# Side-chain changes in a minibinder against molybdenum cofactor biosynthesis protein B

Target, molybdenum cofactor biosynthesis protein B: MSWKVAILTASDRGFRGEREDTSAQVIRELVEEEIQGEIIEYRVVPDEMDEIMAALIEMTDYHKADLILTTGGTGLGPRDVTPEATVSVIDREAPGFAEAMRMKSVEKTPRAMLSRAVCGIRGNTLIVNLPGSPKGVHENLAVIIEQLPHALGILSGREGDHG

Starting binder, 63 residues: MRDPEKEIKKYLKKLKKAKNPEEFFELLRKLFKLVGEFLGEPEEYREIKKEIDRLVKKFRKRR

The predicted pose of the binder on its target:
């Protein structure tokens, strides 16, 4: 069985084609290797509330992703709006994922405390914010990735998951 | 031009009429951009989001 995963990169420079999206590649590799997920949608948008919100709704409601992994826009900069866009479209928060990621990441770098990443649920889709850097993506996703199949099983109603 | 409330209603009406996903989500992006330009506050998206969720559900039922 294959989980349907969408990747959303929020990056002004990525949107303008000025940077290779190495962070999205890390996400793809971990999803495919660790949870046997299928990337059904990948999009790069500018760091704009309207673009992020619309993409999240499309990925959830039209593409029916089981999981959306975002990268970028979680820091303290004035254009870092991914957490606010995420909160605006979710039905309820799933705070344990973000808490675990921050707790473990602070052990490796105090800079992790600057993250404003959120995690939440829209319909049957789990949305998880990840940092913008490839290293941050790898480190944070690694913290939670083994729990994602169980969480997705619960959200999708495949309740026979024992492990 | 027109006041923000009238422009928002115009886009909501267009969303109701959209026939394919590309048109629907392009209009949605423009609606959120309009809300941000006129109101500039994330809280304003929340009120529009409720109506959008109803329209998204309705759009999907027609398929």
């Amino acid at each position: 069985m294959s989980w349907k995963v969408a990747i959303l990169t929020a990056s002004d420079r990525g949107f303008r084609g000025e940077r290779e999206d190495t962070s999205a590649q890390v996400i793809r590799e971990l999803v495919e290797e660790e949870i046997q997920g299928e990337i059904i949608e990948y999009r790069v948008v500018p760091d704009e509330m309207d673009e992020i919100m619309a993409a999240l709704i499309e990925m959830t409601d039209y593409h029916k992703a089981d999981l959306i992994l975002t990268t970028g826009g979680t820091g303290l900069g004035p254009r870092d709006v991914t957490p606010e866009a995420t909160v605006s479209v979710i039905d309820r928060e799933a705070p344990g994922f973000a808490e675990a990621m921050r707790m473990k990441s602070v052990e490796k770098t105090p800079r992790a405390m600057l993250s404003r990443a959120v995690c939440g649920i829209r319909g049957n889709t789990l949305i998880v914010n990840l940092p913008g850097s490839p290293k941050g993506v790898h480190e944070n996703l690694a913290v939670i990735i083994e729990q994602l199949p169980h969480a997705l099983g619960i959200l999708s109603g495949r309740e026979g998951d024992h492990g | 031009m027109r006041d923000p409330e009238k422009e928002i209603k115009k886009y909501l009406k267009k969303l109701k009429k959209a026939k394919n996903p590309e048109e629907f989500f392009e209009l949605l992006r423009k609606l959120f951009k309009l809300v941000g330009e006129f109101l500039g506050e994330p809280e304003e998206y929340r009120e529009i989001k409720k109506e959008i969720d109803r329209l998204v559900k309705k759009f999907r039922k027609r398929r």

The site was a mostly helical patch of the target, where hydrophobic Met49, Met53, Ala54, Ile57 and Tyr62 lay among acidic Asp50, Glu51, Glu58 and Asp61. Ser88, Val89, Asp91 and the strand residue Arg122 lay alongside. The binder met this surface with its second and third helices.

All structures and outcomes here were computed by a prediction model and may not reflect real binding. Each trial was made on, and compared with, the best design so far, called the incumbent.

## 1. Phe25→Lys

Phe25, in the binder's second helix, rested against target Ile57, Glu58 and Tyr62. Here is what Phe25→Lys did in the model: it left affinity about unchanged. The binder took a different pose, with Lys25 touching target Met53 and hydrogen bonding to the Ser88 backbone. The tie therefore did not show that lysine could fill the ring's original place. The starting design remained the incumbent.

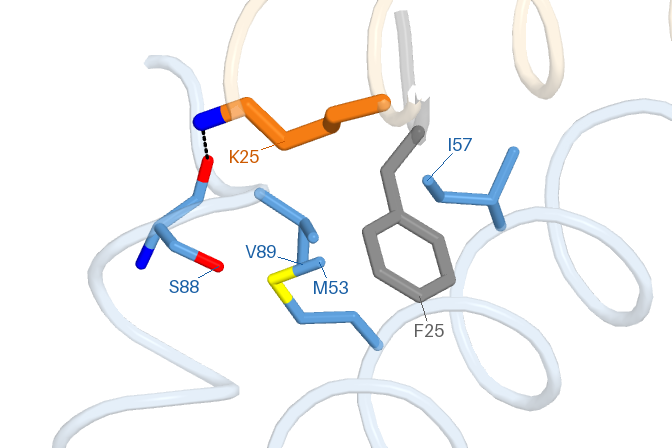
Phe25→Lys with target Met53, Ile57, Ser88 and Val89; the old side chain is gray, the new one orange and target residues blue. These views use one predicted model apiece and draw its polar contacts as dashes; the discussion ignores those that don't recur across predictions.

## 2. Lys9→Glu

Lys9, in the binder's first helix, had no lasting contact with the target. Modeling suggested that, upon Lys9→Glu, the binder retained its affinity. Glu9 made no regular contact either, so the charge reversal was probably too remote to matter. It was not kept.

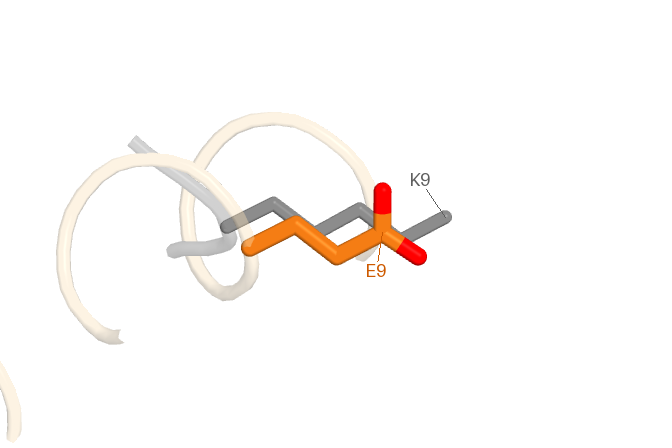
Lys9→Glu, with no target residue near enough to be drawn.

## 3. Lys49→Tyr

Lys49, in the binder's third helix, lay against target Ser88 and Val89, close to the like charge of Arg122. Predicted affinity following Lys49→Tyr was roughly maintained. The pose shifted and Tyr49 met target Met53. Binder Arg29 switched its salt bridge from Glu51 to Glu58, Lys57 paired with Asp91 and Phe25 reached Asp61, while Lys33 left Asp50. Gains and losses apparently balanced, and the incumbent stood.

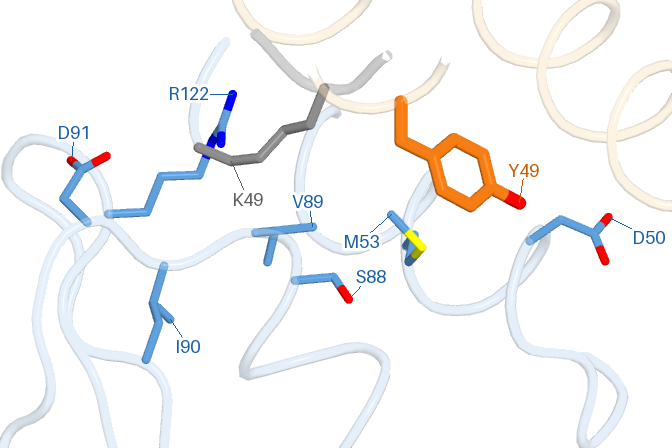
Lys49→Tyr with target Met53, Ser88, Val89 and Arg122.

## 4. Phe32→His

Phe32, in the binder's second helix, covered target Asp50, Met53, Ala54 and Ile57. Here was the call for Phe32→His: predicted binding was down. The model could not place the variant reliably. Histidine's smaller, more polar ring probably suited this largely hydrophobic patch less well, and Phe32 stayed.

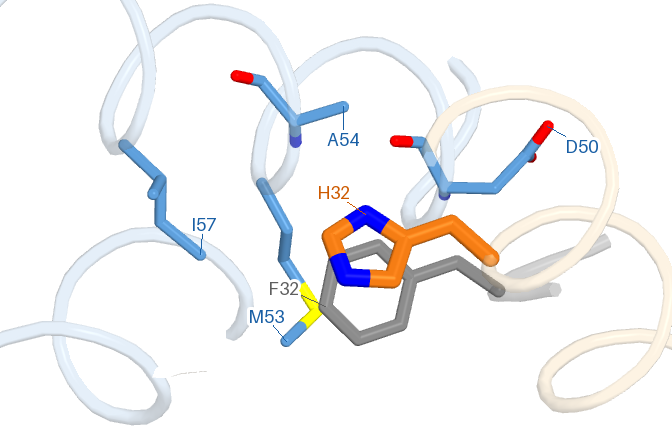
Phe32→His with target Asp50, Met53, Ala54 and Ile57.

## 5. Lys33→Leu

Lys33, the next residue along that binder helix, touched target Asp50. Here is what Lys33→Leu did: it lowered predicted affinity. No dependable binding arrangement emerged. A positive, flexible side chain plausibly suited this acidic edge better than a hydrophobic one, although Lys33 had not formed a salt bridge there. The change was dropped.

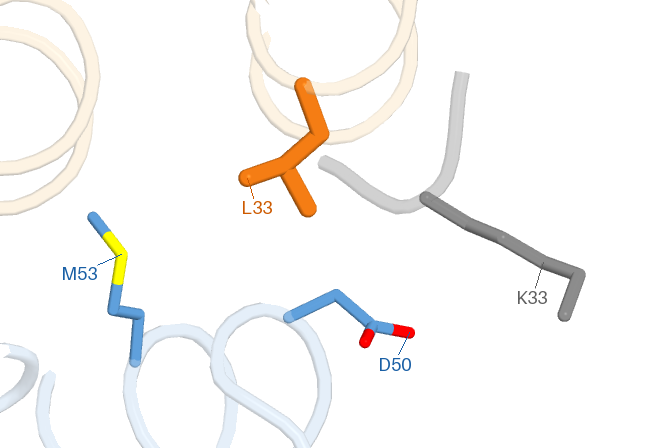
Lys33→Leu with target Asp50 and Met53.

## 6. Phe25→Leu

This trial returned to the binder ring that lay against target Ile57, Glu58 and Tyr62. Modeling suggested that, upon Phe25→Leu, the binder lost affinity. Its position on the target became uncertain. Leucine is hydrophobic but lacks a broad, flat face, which may have been needed to hold the original pose. Phe25 was retained.

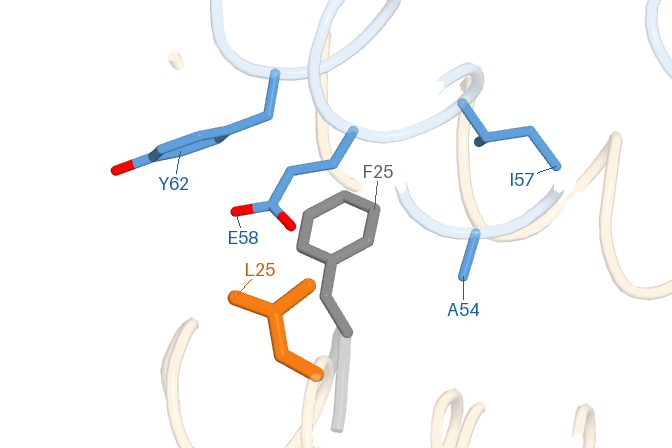
Phe25→Leu with target Ala54, Ile57, Glu58 and Tyr62.

## 7. Asp53→Tyr

Asp53, in the binder's third helix, formed a salt bridge with target Arg122 but also sat near acidic Asp61 and Asp91. Computed affinity following Asp53→Tyr held about level. The binder docked differently, with Tyr53 against target Ala54 and Glu58, hydrogen bonding to Arg43, Glu58 and the backbones of Ala54 and Ala55. These contacts seemed to replace the old ones without net benefit, so the incumbent stayed.

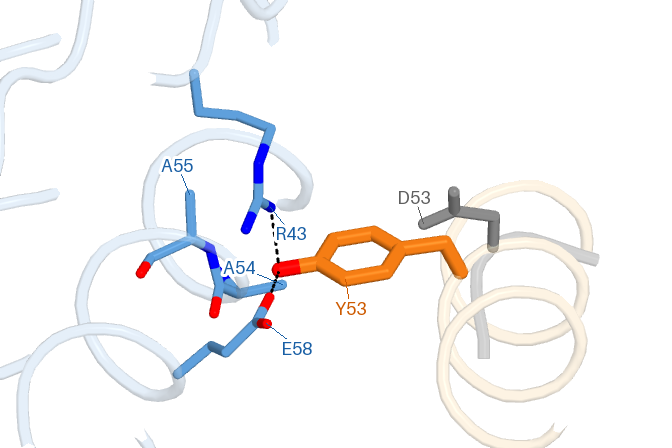
Asp53→Tyr with target Arg43, Ala54, Ala55 and Glu58.

## 8. Arg29→Leu/Lys33→Arg/Arg60→Pro

In the binder's second helix, Arg29 formed a salt bridge with target Glu51 and Lys33 touched Asp50. Arg60, in the third, hydrogen bonded to the target's Asp61 backbone and lay against Lys64, a like charge. The call for the three changes: modeled binding was down. The complex could not be predicted with confidence. Leucine could not keep the salt bridge, and proline may have disturbed the helix, but no single change could be blamed. None was kept.

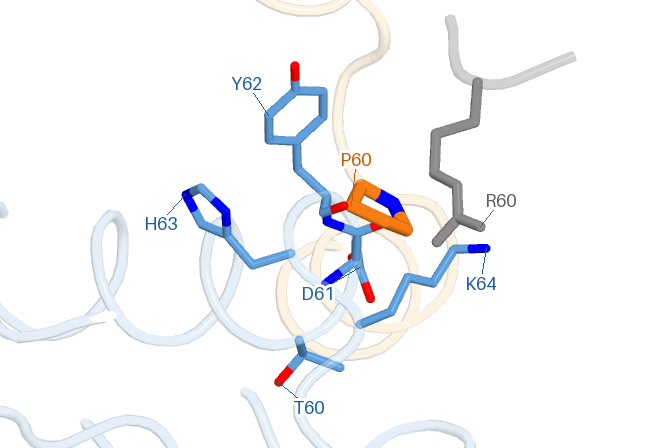
Arg60→Pro with target Asp61, Tyr62 and Lys64.

## 9. Phe25→Ile

The binder's contact with target Ile57, Glu58 and Tyr62 was varied again. Here is what Phe25→Ile did: it reduced expected affinity. The model found no convincing placement. As with leucine, a smaller aliphatic group seemed unable to stand in for the ring, and isoleucine is also less favorable in a helix. The change was discarded.

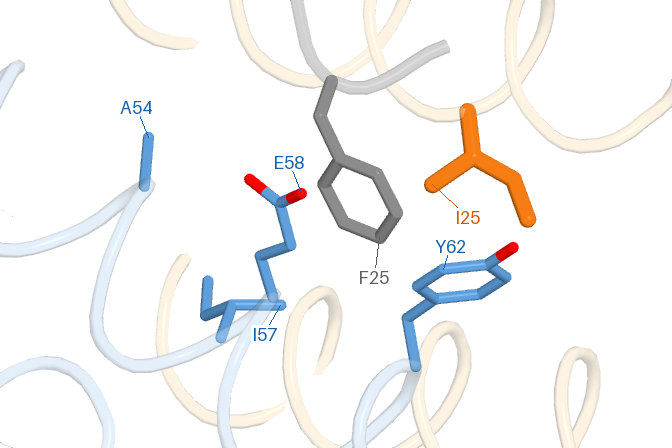
Phe25→Ile with target Ala54, Ile57, Glu58 and Tyr62.

## 10. Phe25→Tyr/Leu28→Glu/Lys49→Asp

Binder Phe25 and Leu28 both leaned on target Ile57, while Lys49 met Ser88 and Val89. Modeling suggested that, upon these three changes, the binder lost affinity. Its docking was unresolved. Glu28 would have put a charge against hydrophobic Ile57, and both new carboxylates faced a broadly acidic site. Either might have hurt, and tyrosine's own effect remained unknown. The set was dropped.

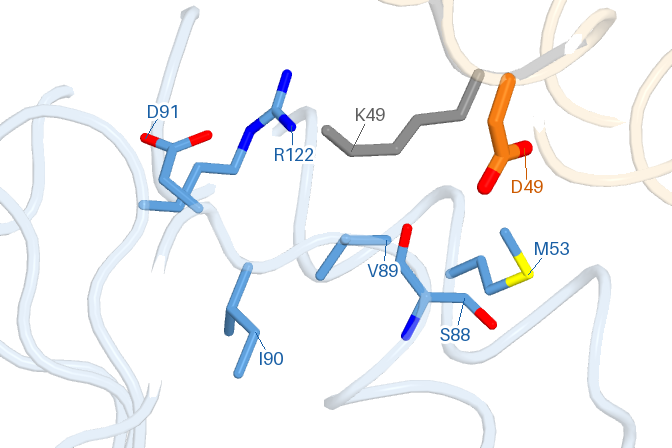
Lys49→Asp with target Ser88, Val89, Asp91 and Arg122.

## 11. Lys49→Gln

Binder Lys49 again started against target Ser88 and Val89, near Arg122. Predicted affinity following Lys49→Gln decreased. No trustworthy pose was found, so removing the like charge near Arg122 was evidently not enough. Glutamine perhaps offered neither lysine's reach and attraction to nearby acids nor the broad surface with which tyrosine had found another contact. Lys49 stayed.

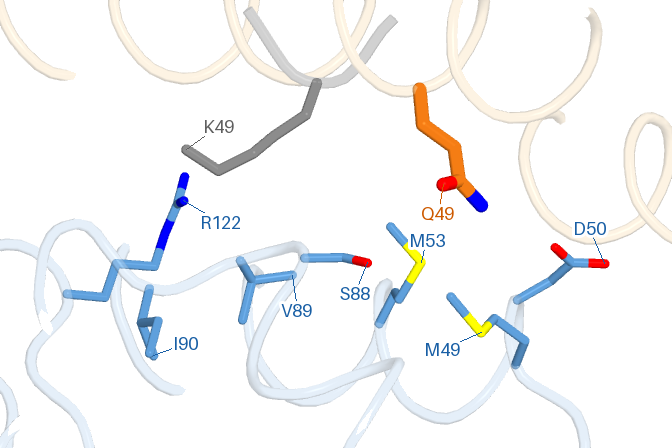
Lys49→Gln with target Met53, Ser88, Val89 and Arg122.

## 12. Phe32→Val

Binder Phe32 spanned the target helix from Asp50 to Ile57. Here was the call for Phe32→Val: computed binding was down. The variant had no well-defined position on the target. Valine was probably too short to cover Met53 and Ile57 together. Taken with histidine, this suggested that the position needed both size and hydrophobicity. The incumbent held.

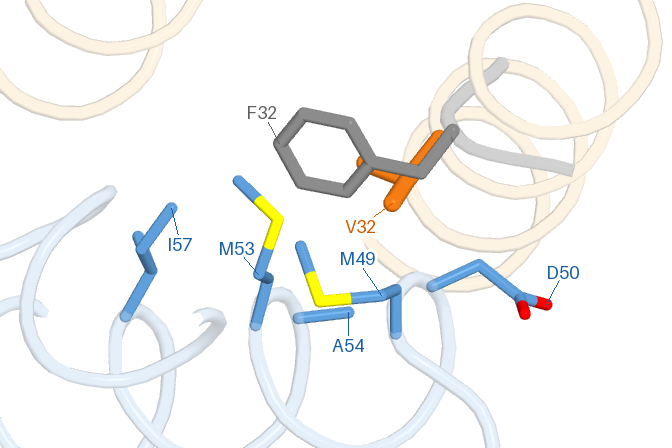
Phe32→Val with target Asp50, Met53, Ala54 and Ile57.

## 13. Val56→Trp

Val56, in the binder's third helix, touched target Asp61. Here is what Val56→Trp did in the model: it lowered affinity. The binding geometry became doubtful. The large, rigid indole may have been too bulky for the space beside Asp61, and it was not carried forward.

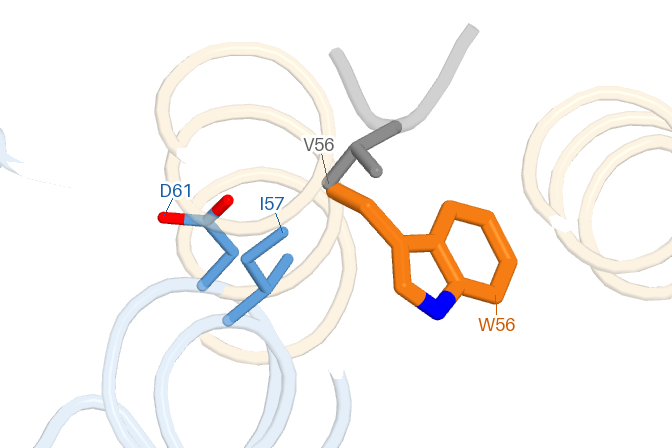
Val56→Trp with target Ile57 and Asp61.

## 14. Lys49→Arg/Val56→Leu/Arg60→Leu

All three positions lay in the binder's third helix. Lys49 met target Ser88 and Val89, Val56 touched Asp61, and Arg60 contacted Asp61 and Lys64. Modeling suggested that, upon these changes, the binder gained affinity by a large margin.

Arg49 hydrogen bonded to the backbones of target Val89 and Ile90 and formed a salt bridge with Asp91, though it remained near Arg122. Both leucines rested against Asp61, and binder Arg29 gained a salt bridge with Asp50. Arginine can donate several hydrogen bonds at once, and Leu60 removed a like-charge pairing with Lys64 at the cost of a backbone hydrogen bond. Both plausibly helped, but the credit could not be divided among the three changes. This variant became the incumbent.

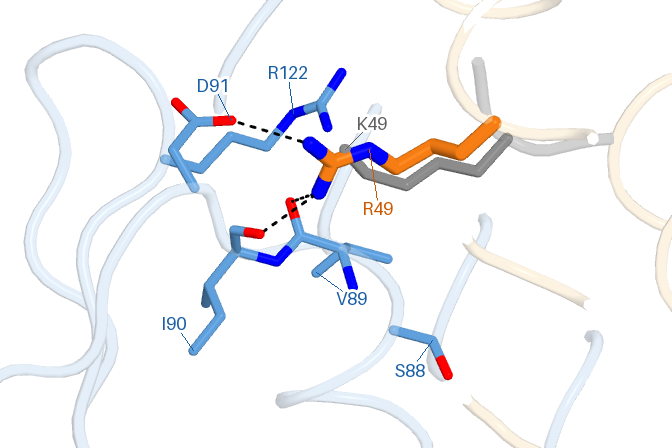
Lys49→Arg with target Ser88, Val89, Ile90, Asp91 and Arg122.

## 15. Phe25→Asn

In the new incumbent, binder Phe25 still lay against target Ile57, Glu58 and Tyr62. Predicted affinity following Phe25→Asn decreased sharply. The model no longer settled on a pose. Short, polar asparagine presumably could neither cover this patch nor reach an alternative partner, as lysine had in the starting design. Phe25 was kept.

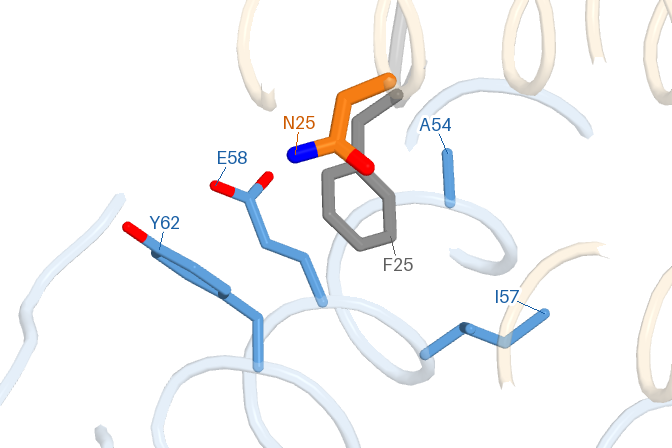
Phe25→Asn with target Ala54, Ile57, Glu58 and Tyr62.

## 16. Gly36→Gln

Gly36, in the binder's second helix, made no consistent contact with the target. The call for Gly36→Gln: predicted binding was up. Gln36 reached target Met49, while binder Tyr45 left Met49 and hydrogen bonded to the Ser88 backbone. Binder Asp53 also no longer sat close to the like charge of Asp61. The added contact may have helped, as may replacing flexible glycine with a better helix former. The change joined the incumbent.

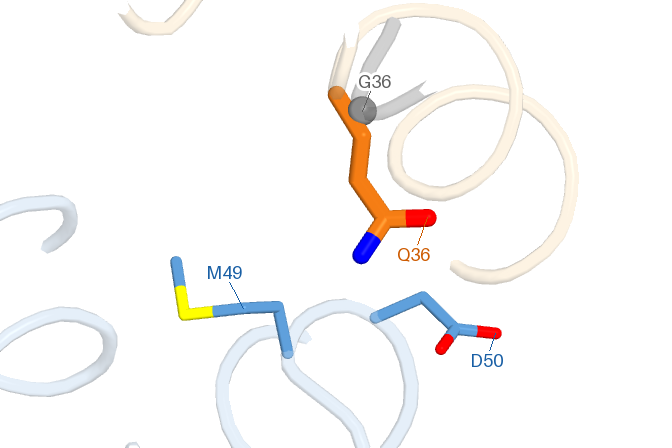
Gly36→Gln with target Met49 and Asp50.

## 17. Leu39→Pro

Leu39, in the loop after the binder's second helix, had no persistent target contact. Here is what Leu39→Pro did: it raised predicted affinity. Pro39 also stayed clear of the target, and binder Tyr45 lost its contacts with Met53 and Ser88, including the hydrogen bond. The contacts did not explain the gain, though proline may have stiffened the loop. This variant became the incumbent.

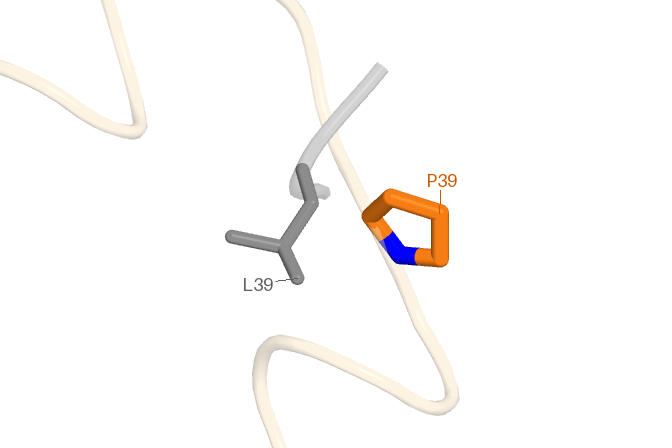
Leu39→Pro, with no target residue near enough to be drawn.

## 18. Phe25→Met/Arg29→Gln/Leu60→Gln

Binder Phe25 lay against target Ile57, Glu58 and Tyr62, Arg29 formed salt bridges with Asp50 and Glu51, and Leu60 touched Asp61 and Tyr62. Modeling suggested that, upon these changes, the binder lost a great deal of affinity. It adopted another pose, with Met25 against target Asp50, Met53 and Ala54. Gln29 touched Ile57 and hydrogen bonded to Arg122, while Gln60 touched Glu48 and hydrogen bonded to Glu51. These contacts apparently could not replace the salt bridges and the packing around Tyr62, although the individual effects were not separable. None of the changes was kept.

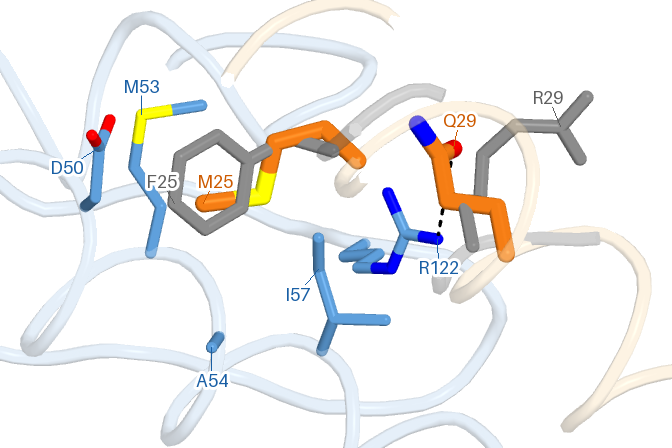
Phe25→Met/Arg29→Gln with target Asp50, Met53, Ala54, Ile57 and Arg122.

## The final design and what the target wants

The best design came from trial 17 and carried Gly36→Gln/Leu39→Pro/Lys49→Arg/Val56→Leu/Arg60→Leu. Its predicted binding was far better than that of the start, and its interface was modeled with confidence.

Final binder: MRDPEKEIKKYLKKLKKAKNPEEFFELLRKLFKLVQEFPGEPEEYREIRKEIDRLLKKFLKRR

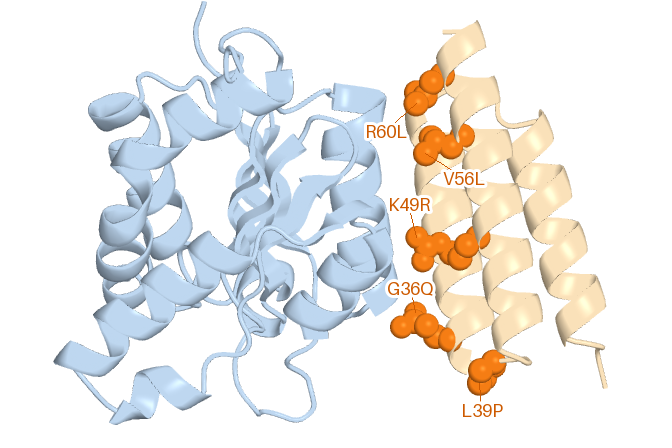
The final complex, with the target pale blue, the binder pale orange and side chains differing from the start as orange spheres.

The predictions favored a hydrophobic core on the binder's second helix: Phe25 against target Ile57 and Tyr62, Phe32 across Met53 and Ile57, and Leu28 between them, with Pro21 also touching Tyr62. Beside this core they favored positive side chains at the acidic edge, with Arg29 pairing with target Asp50 and Glu51 and Lys33 next to Asp50. The support for Leu28 and Arg29 came only from contacts and combined changes.

On the third helix, the predictions favored Arg49, Leu56 and Leu60 as a set. In the final model, Arg49 hydrogen bonded to the target's Ser88 backbone, its earlier salt bridge with Asp91 no longer evident. Both leucines lay against Asp61, and Leu60 also reached Tyr62. Gln36 and Pro39 were each favored without a steady target contact in that model, perhaps through effects on the binder's own shape.

The predictions argued against smaller replacements for either phenylalanine, leucine at binder position 33, glutamine at 49 and tryptophan at 56. Lysine at 25 and tyrosine at 49 or 53 made new contacts but moved the binder, with no expected gain in affinity.